# Changing a nanobody against a LuxR-related regulator

The starting design is a 122-residue nanobody with no reliably predicted position on its target, a LuxR C-terminal-related transcriptional regulator from an unclassified Pseudomonas. The target sequence may represent just one domain of that protein.

Target: MEWHCRPSDPGLAGWAGKASVPCADSPSAALAQLSRRELSVLQMIARGLRNQDIAEHLHLSLHTVKSHAQRINVKLGVSSRVQAVVRAKELSLIG

Starting nanobody: QVQLQESGGGLVQAGGSLRLSCAVSGSDFSNLDVGWYRQAPGKQREFVASIWYDGTTDYRDSVKGRFTISRDNAKNTVYLQMNSLKPEDTAVYYCNARSIRLGGSVEIYSYWGQGTQVTVSS

Computed backbone of the complex, before any changes:
């Protein structure tokens, strides 16, 4: 029985099985769960809010929002805000 | 109706301490995020500290290490312990409680207290 795992198989056939292989790359071996605060920040990034707006909405300092955005990029294995949104949608972390 | 009542403000000498309280009524406190903000005369209101419903905290850099935010869910109250106070901490301090729903849309319900004056003399 074959499991899903990328990046080596972008067309990996889906199938229901009793187990699946996590799809990750380095450093996304840490498809380690985003924290709740990081997920909240990511969701607002995906809605197009700027960091200052996010800070005001979430009761966070601007410094903390920028720090979370950077940690989100690291955890998702990406290097830009746009890449983070695309990756998060691929992983079904956001709608 | 959600109501917030701040207390604990006053006049204190530089280097002193105060403890502010924000008592919350009229809502399920356990689901609220609470922040403290302050506004000095002629300045914009600024973020000071926050504590989320799960106990996670954040601080403005200039108060980090001097101020500590905490919550007591049994008393529906958030506290701001302010140590090593400086004249630049002089302001009206406001608490704000928010409920944030993150689903298909982001919904934020926000409530302000009336504020409490903190004056730090040199």
């Amino acid at each position: 029985m074959e499991w899903h795992c990328r990046p080596s198989d972008p067309g990996l056939a889906g199938w229901a099985g009793k187990a699946s292989v996590p799809c990750a790359d380095s450093p996304s071996a840490a498809l380690a769960q985003l924290s709740r605060r990081e997920l909240s920040v990511l969701q607002m990034i995906a809605r197009g809010l700027r960091n200052q707006d996010i800070a005001e909405h979430l009761h966070l300092s601007l410094h903390t929002v920028k720090s979370h955005a950077q940690r989100i990029n690291v955890k998702l294995g990406v290097s830009s805000r746009v890449q983070a949104v695309v990756r998060a949608k691929e992983l079904s972390l956001i709608g | 109706q959600v109501q917030l009542q701040e207390s604990g403000g006053g006049l204190v000498q530089a280097g002193g301490s105060l403890r502010l309280s924000c008592a919350v009524s009229g809502s399920d406190f356990s689901n609220l995020d609470v922040g403290w903000y302050r506004q000095a005369p002629g300045k914009q209101r600024e973020f000071v500290a926050s504590i989320w419903y799960d106990g996670t905290t954040d601080y403005r850099d200039s108060v980090k290490g001097r101020f500590t935010i905490s919550r007591d869910n049994a008393k529906n109250t958030v506290y701001l312990q302010m140590n090593s106070l400086k004249p630049e901490d002089t302001a009206v301090y406001y608490c704000n409680a928010r409920s944030i729903r993150l689903g298909g849309s982001v919904e934020i319900y926000s409530y302000w207290g009336q504020g409490t004056q903190v004056t730090v003399s040199s």

All structures and outcomes here are computed from predicted interfaces, and none is measured. Residues are numbered sequentially along each chain, without an antibody numbering scheme. Every change is made in the nanobody, and each variant is built from and compared with the incumbent, the best design so far.

## Valine 34 to isoleucine, threonine 56 to tyrosine

Val34 lies in CDR1 and Thr56 in CDR2, the first two binding loops; neither has assignable contacts yet. The variant scores above the start and becomes the incumbent. Ile34 grazes target His59, while Tyr56 rests against target Arg37. An aromatic ring suits arginine's flat, charged end and may help settle the pose, though neither change is isolated.

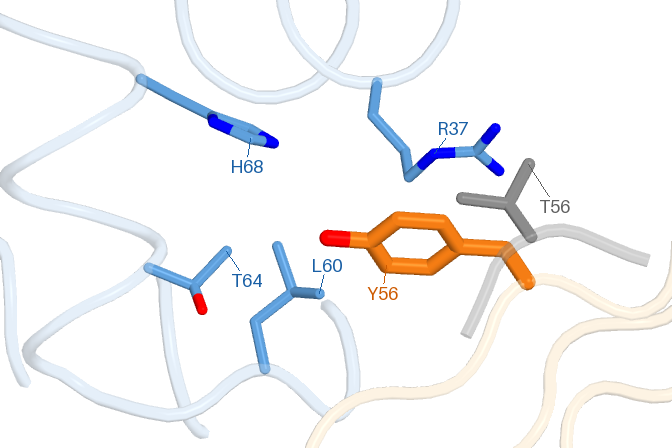
Threonine 56 to tyrosine near target Arg37 and Leu60, with the old side chain gray, the new one orange and target residues blue. Throughout, dashed lines are the polar contacts of just the one model drawn; the text counts only contacts that most of the models share.

## Tyrosine 56 to glutamate, arginine 98 to alanine

Tyr56 leans on target Arg37. Arg98, in CDR3, hydrogen-bonds to the backbone of target Glu56 and His57 and lies against His57 and His59. Predicted binding is greatly reduced, and the incumbent stays. No reliable pose remains, and either loss could be responsible.

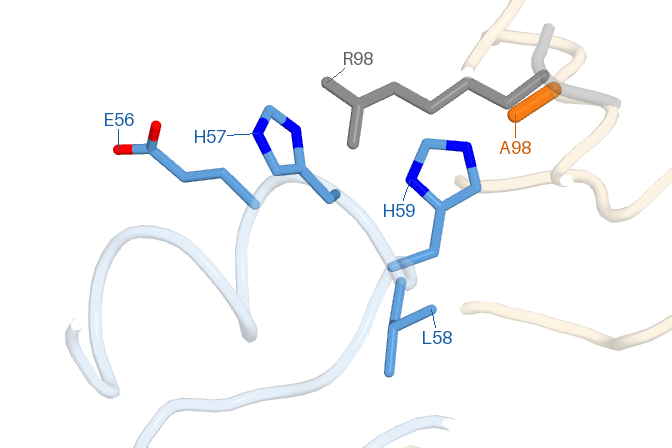
Arginine 98 to alanine beside target Glu56, His57, Leu58 and His59.

## Glycine 35 to phenylalanine, aspartate 54 to glutamine, asparagine 96 to leucine

Gly35 (CDR1) brushes target His59, Asp54 (CDR2) forms a salt bridge with target Arg37, and Asn96 (CDR3) hydrogen-bonds to His59 through backbone and side chain. This variant scores far below the incumbent and is dropped. Its placement is uncertain; added bulk, lost charge and a lost polar side chain are all plausible causes.

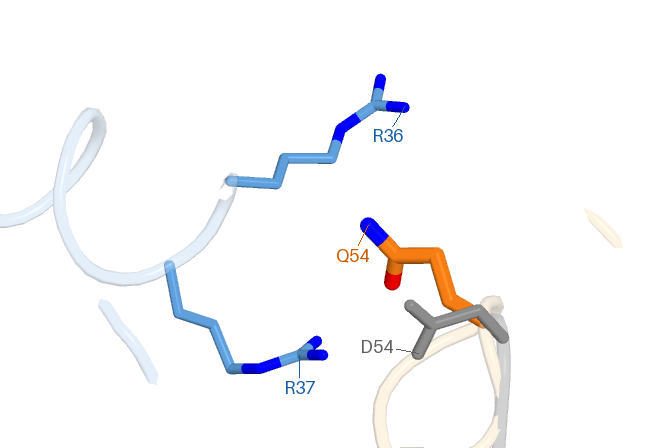
Aspartate 54 to glutamine, overlaid on the earlier pose near target Arg36 and Arg37.

## Aspartate 54 to tyrosine, isoleucine 108 to glutamine

Asp54 pairs with target Arg37, and Ile108 in CDR3 sits against target Met44 and His57. The result is a much poorer predicted binder, which is discarded. It has no dependable pose, perhaps because tyrosine lacks the charge or because polar glutamine suits methionine poorly.

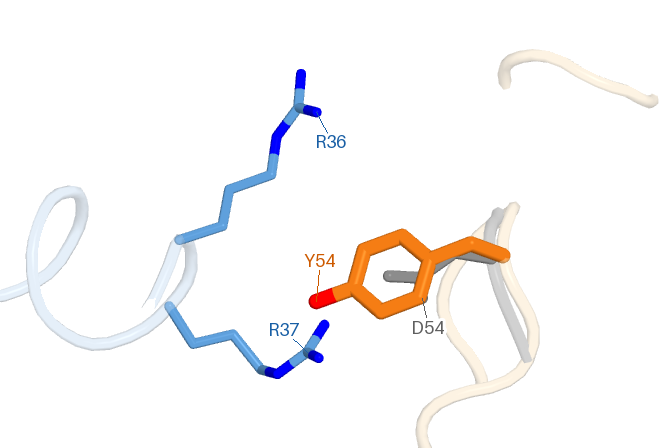
Aspartate 54 to tyrosine, overlaid on the earlier pose near target Arg36 and Arg37.

## Tyrosine 56 to serine, isoleucine 108 to arginine

The outgoing residues cover target Arg37 and the Met44–His57 patch, respectively. Predicted binding is sharply reduced, so neither change is kept. The pose dissolves: serine offers little packing surface, and arginine may be unwelcome on a largely nonpolar patch.

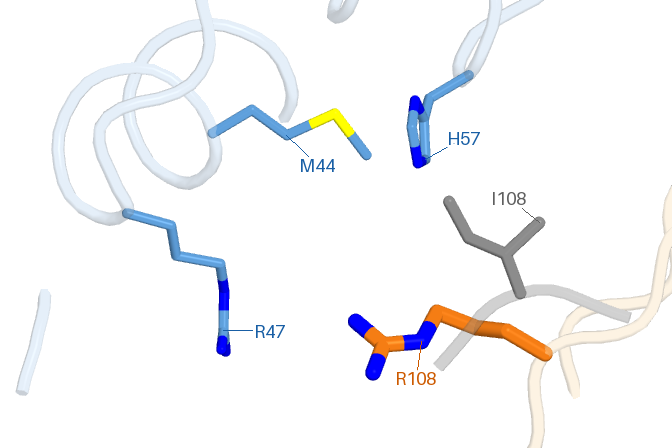
Isoleucine 108 to arginine, overlaid on the earlier pose near target Met44, Arg47 and His57.

## Tyrosine 56 to aspartate, arginine 98 to leucine

Tyr56 contacts target Arg37, while Arg98 reaches target Glu56, His57 and His59. Scoring far below the incumbent, this pair is set aside. The nanobody cannot be placed reliably. The missing ring is a recurring suspect, but the leucine could also contribute.

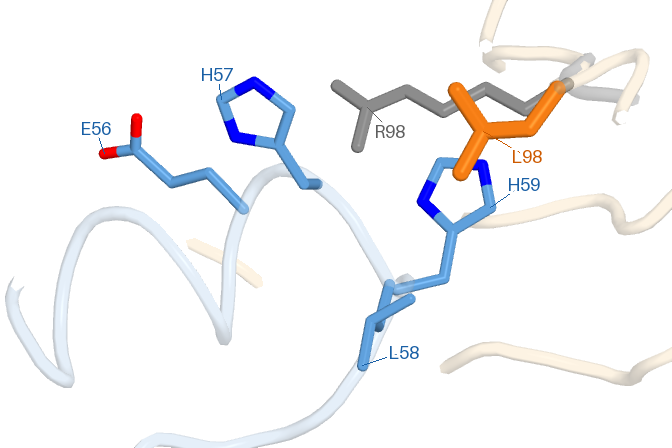
Arginine 98 to leucine, overlaid on the earlier pose along target Glu56 to His59.

## Glycine 104 to lysine, valine 106 to isoleucine

In CDR3, Gly104 has no consistent partner, and Val106 lies against target Gln43 and Arg47. Predicted binding is improved, making this the incumbent. Lys104 skims target Gln43 and Gly95. Ile106 covers target Ser40, Gln43 and Met44, and its backbone hydrogen-bonds to Gln43. Nanobody Ile100 and Leu102 also engage target Arg36, suggesting that the pair seats the loop better along this helix.

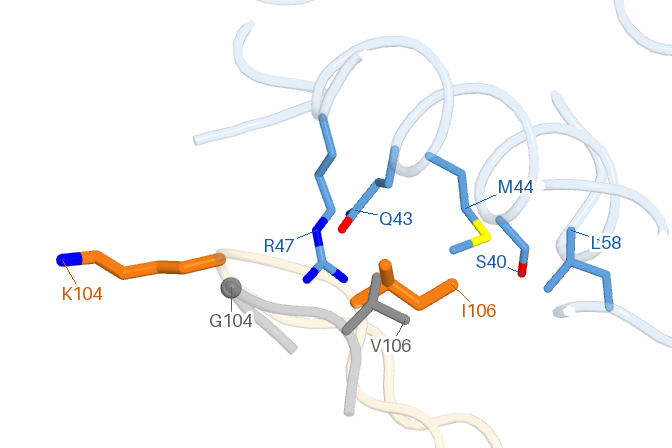
Valine 106 to isoleucine and glycine 104 to lysine near target Ser40, Gln43, Met44 and Arg47.

## Arginine 98 to alanine

Arg98 hydrogen-bonds to target His59 and the backbone of Glu56 and His57. The variant is a better predicted binder and takes over. Ala98 simply rests on His59, while nanobody framework Tyr37 gains a hydrogen bond to the target's Glu56 backbone. A small side chain may let the surfaces settle together. This also casts suspicion on losing Tyr56 in the earlier pairing, although that background differed.

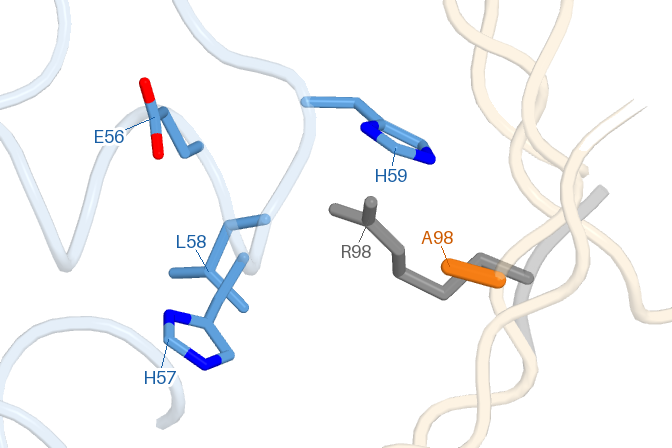
Arginine 98 to alanine beside target Glu56, His57, Leu58 and His59.

## Glycine 35 to leucine, tyrosine 53 to arginine

Gly35 lightly touches target His59, and Tyr53 in CDR2 lies against target Arg36. With predicted binding much reduced, the incumbent stands. No trustworthy pose emerges. Leucine may crowd the glycine's site, and the new arginine would face a like charge.

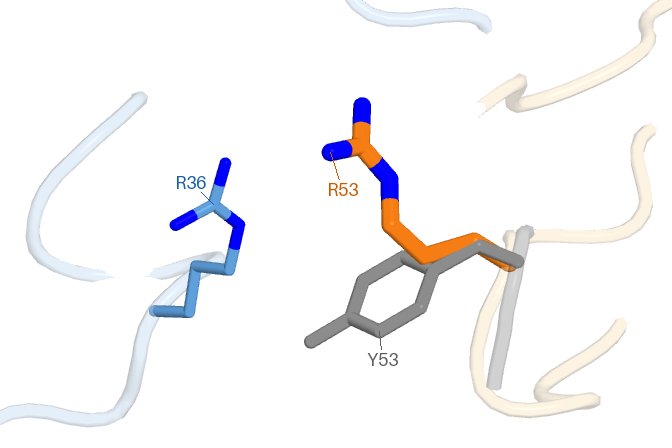
Tyrosine 53 to arginine, overlaid on the earlier pose beside target Arg36.

## Aspartate 58 to asparagine

Asp58 in CDR2 hydrogen-bonds to the backbone and side chain of target Ser61, and to Thr64. This single change scores far below the incumbent and is rejected. The pose is lost despite the similar shape. A carboxylate accepts hydrogen bonds at both oxygens, so converting one to a donor probably disrupts this anchor.

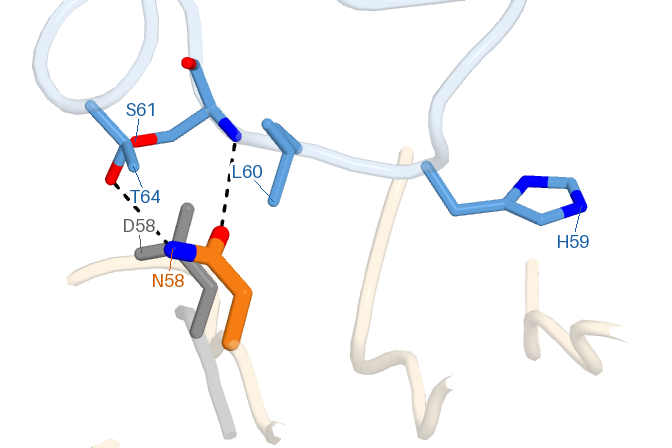
Aspartate 58 to asparagine near target His59, Leu60, Ser61 and Thr64.

## Aspartate 54 to leucine, serine 105 to threonine

Asp54 supplies its salt bridge to target Arg37, whereas Ser105 in CDR3 only grazes target Gln43. The variant is a far poorer predicted binder and goes no further. Its position is unresolved, with the lost charge a likelier cause than the added methyl group.

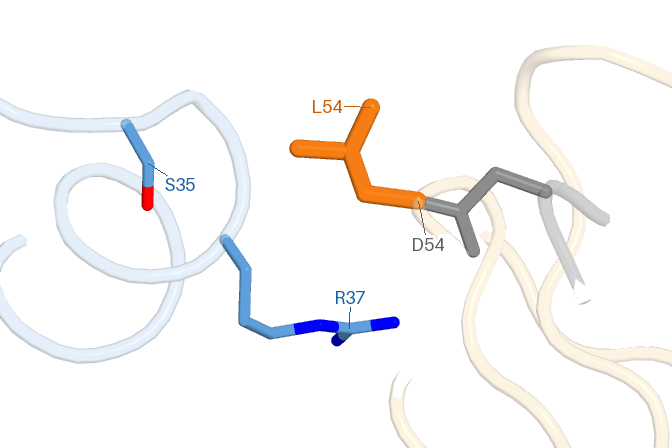
Aspartate 54 to leucine near target Ser35 and Arg37.

## Isoleucine 34 to histidine, tyrosine 56 to alanine, aspartate 58 to glycine

These residues respectively brush target His59, cover Arg37, and hydrogen-bond to Ser61 and Thr64. Predicted binding is heavily reduced, and all three changes are dropped. No reliable pose survives. Losing Asp58 might suffice, given the asparagine result.

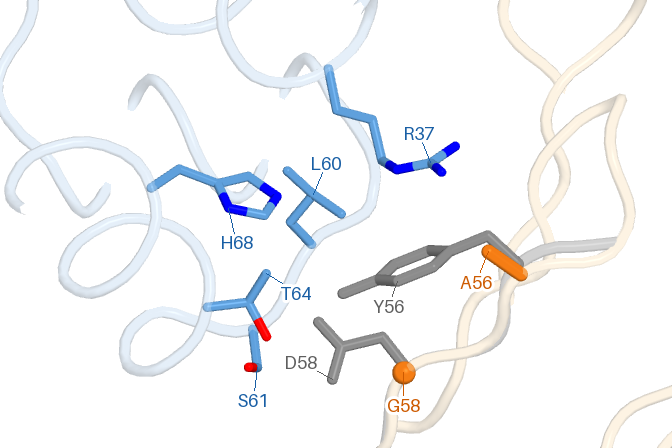
Aspartate 58 to glycine and tyrosine 56 to alanine, overlaid on the earlier pose near target Arg37, Ser61 and Thr64.

## Tyrosine 56 to glutamate, alanine 98 to leucine

Tyr56 sits on target Arg37 and Ala98 on target His59. The incumbent remains, as this variant scores far below it. Glu56 of the nanobody forms a salt bridge with Arg37, and Leu98 contacts target Leu58 and His59. However, the backbone bonds from nanobody Asn96 to His59 and Ile100 to Arg36 disappear, and Leu102 leaves target Ser40. The new contacts seem to come at the cost of CDR3's fit.

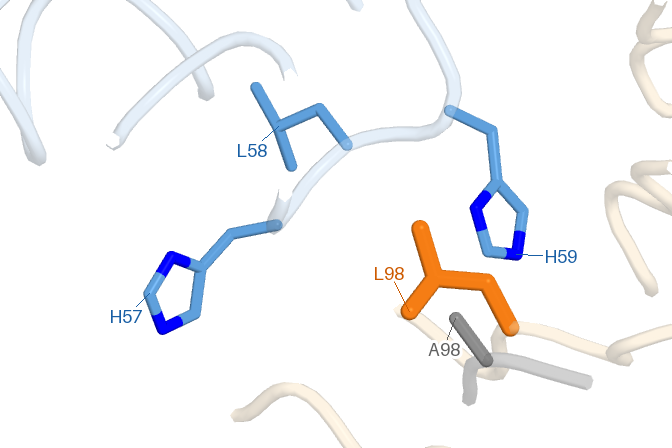
Alanine 98 to leucine beside target His57, Leu58 and His59.

## Asparagine 96 to serine, serine 105 to threonine

Asn96 touches and hydrogen-bonds to target His59; Ser105 skims target Gln43. Predicted binding is essentially unchanged, so the incumbent is retained. Ser96 preserves the hydrogen bonding and Thr105 remains peripheral, suggesting that a smaller polar residue suffices at position 96.

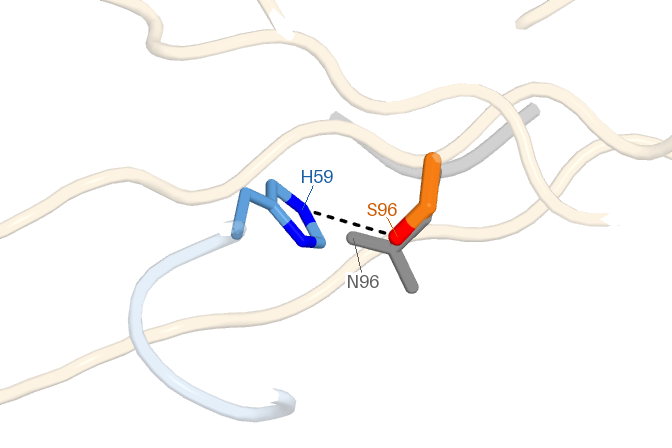
Asparagine 96 to serine beside target His59.

## Isoleucine 100 to asparagine

Ile100 in CDR3 hydrogen-bonds through its backbone to target Arg36. The variant scores below the incumbent and is not kept. Asn100 only brushes target Ser40 and Leu58. Nanobody Tyr53 and Asp54 gain polar contacts with Arg36, but Tyr37 loses its bond to the target's Glu56 backbone. Isoleucine's nonpolar bulk may help hold the loop in place.

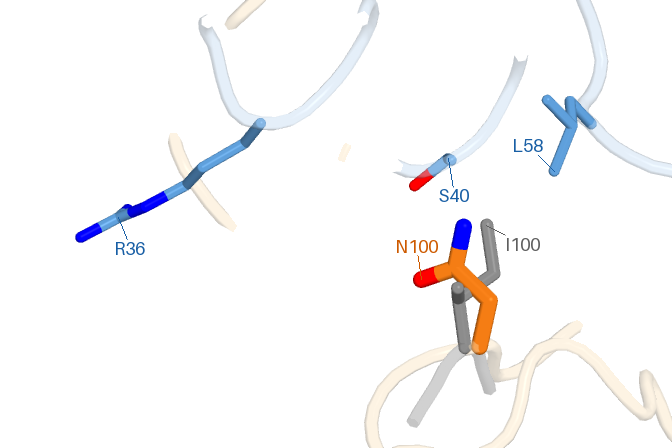
Isoleucine 100 to asparagine near target Arg36, Ser40 and Leu58.

## Aspartate 33 to asparagine, asparagine 96 to serine, arginine 101 to isoleucine

Asp33 (CDR1) grazes target His59, Asn96 hydrogen-bonds to it, and Arg101 (CDR3) brushes target Arg36. Together the changes yield a better predicted binder, the new incumbent. Asn33 skims target Leu58 and His59, Ser96 keeps the hydrogen bonds, and Ile101 has no consistent partner. Nanobody Trp52 gains a bond to the His59 backbone, Tyr53 bonds to Arg36, and Tyr56 reaches target Leu60, though Phe47 leaves His59. Removing positive charge near Arg36 may help, but no single change can be credited.

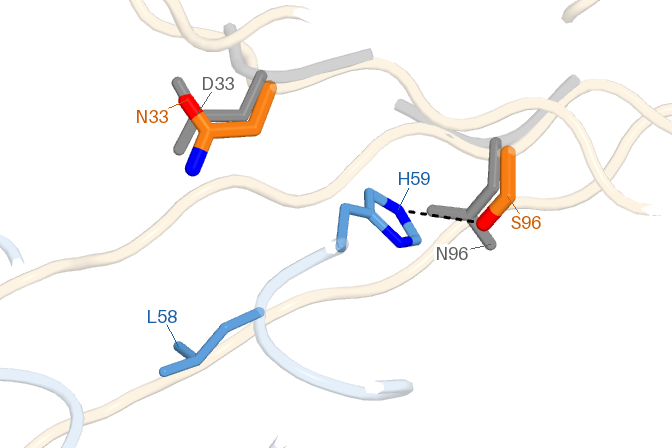
Asparagine 96 to serine and aspartate 33 to asparagine near target Leu58 and His59.

## Asparagine 31 to lysine, serine 105 to threonine

Asn31 in CDR1 makes no lasting contact, and Ser105 lightly touches target Gln43. The variant scores about level with the incumbent, which stays. The replacements are equally peripheral, which probably explains the tolerance.

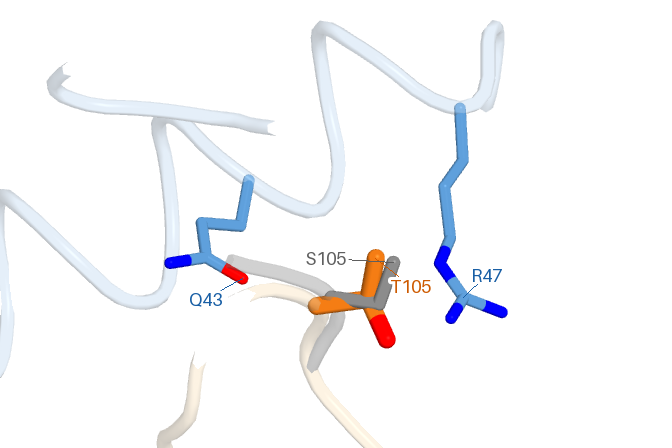
Serine 105 to threonine near target Gln43 and Arg47.

## Isoleucine 34 to threonine, tyrosine 56 to asparagine, leucine 102 to valine

Ile34 brushes target His59, Tyr56 covers target Arg37 and Leu60, and Leu102 in CDR3 lies on target Arg36 and Ser40. Predicted binding is greatly reduced, and the variant is discarded. Thr34 still grazes His59, Asn56 contacts Arg37 but not Leu60, and Val102 shifts to target Leu39 and Gln43. Nanobody Asp54 loses its salt bridge and Ser96 its backbone bond, suggesting that the smaller side chains let the interface slip.

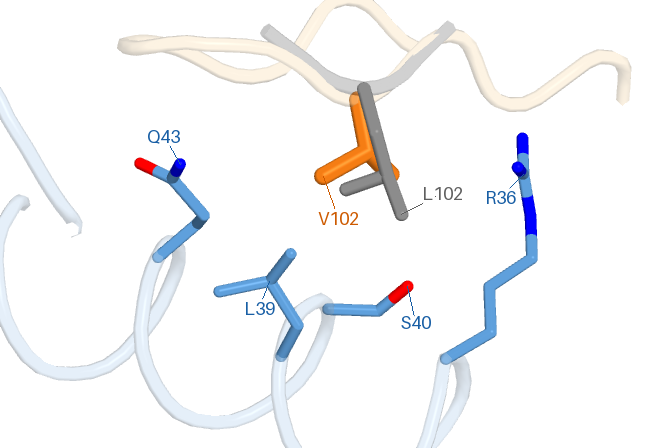
Leucine 102 to valine near target Arg36, Leu39, Ser40 and Gln43.

## Asparagine 33 to phenylalanine, isoleucine 106 to valine

Asn33 skims target Leu58 and His59. Ile106 covers target Ser40, Gln43 and Met44, with backbone bonds to Gln43 and Arg47. This much poorer predicted binder leaves the incumbent in place. Phe33 presses on Leu58 and His59, while Val106 contacts Met44 and Arg47 without those bonds. Nanobody Tyr37 and Arg45 lose their polar links to target Glu56, and Trp52 its bond to His59. Either the ring's bulk or the shortened side chain could upset the fit.

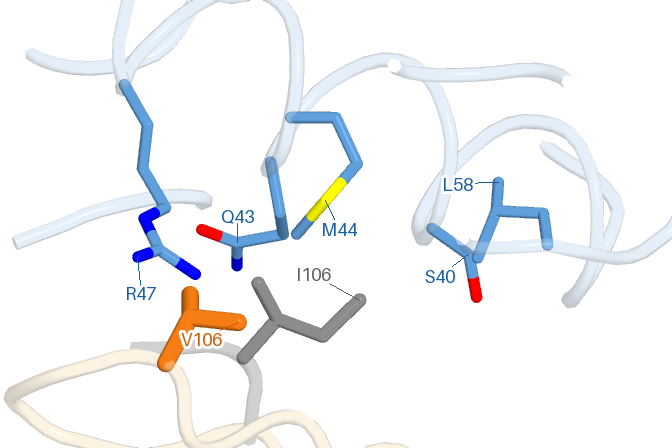
Isoleucine 106 to valine near target Ser40, Gln43, Met44, Arg47 and Leu58.

## The resulting design

The best design carries Asn33, Ile34, Tyr56, Ser96, Ala98, Ile101, Lys104 and Ile106. It scores far above the start, and its interface is confidently predicted.

Final nanobody: QVQLQESGGGLVQAGGSLRLSCAVSGSDFSNLNIGWYRQAPGKQREFVASIWYDGYTDYRDSVKGRFTISRDNAKNTVYLQMNSLKPEDTAVYYCSAASIILGKSIEIYSYWGQGTQVTVSS

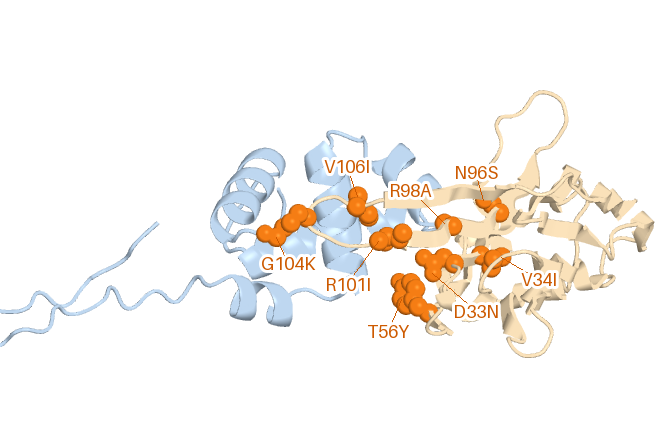
The whole complex, with the target pale blue, the nanobody pale orange and side chains differing from the start as orange spheres.

## What the predictions favor

At the target's His59–Ser61 loop and neighbouring Thr64, the predictions favor precise hydrogen bonding. Nanobody Asp58 is the clearest case, since even asparagine is poorly tolerated. His59 is surrounded by nanobody Tyr37, Ser50, Trp52 and a small polar residue at 96, with alanine preferred to arginine at 98. Framework Arg45 pairs with target Glu56.

Target Arg36 and Arg37 appear to want aromatic and acidic partners: nanobody Trp52, Tyr53, Asp54 and Tyr56. Every variant replacing Asp54 or Tyr56 scores far below its incumbent, although each also carries other changes.

The target surface around Ser40, Met44, His57 and Leu58 favors aliphatic side chains, supplied by nanobody Ile100, Leu102, Ile106 and Ile108. The CDR3 backbone adds hydrogen bonds to target Gln43, Arg47 and Gly95.

The predictions argue against removing the acidic anchors or making these aliphatic residues polar and, less directly, against shrinking Tyr56 or adding bulk at nanobody positions 33, 35 and 98. A new contact is of little use if it displaces those around it.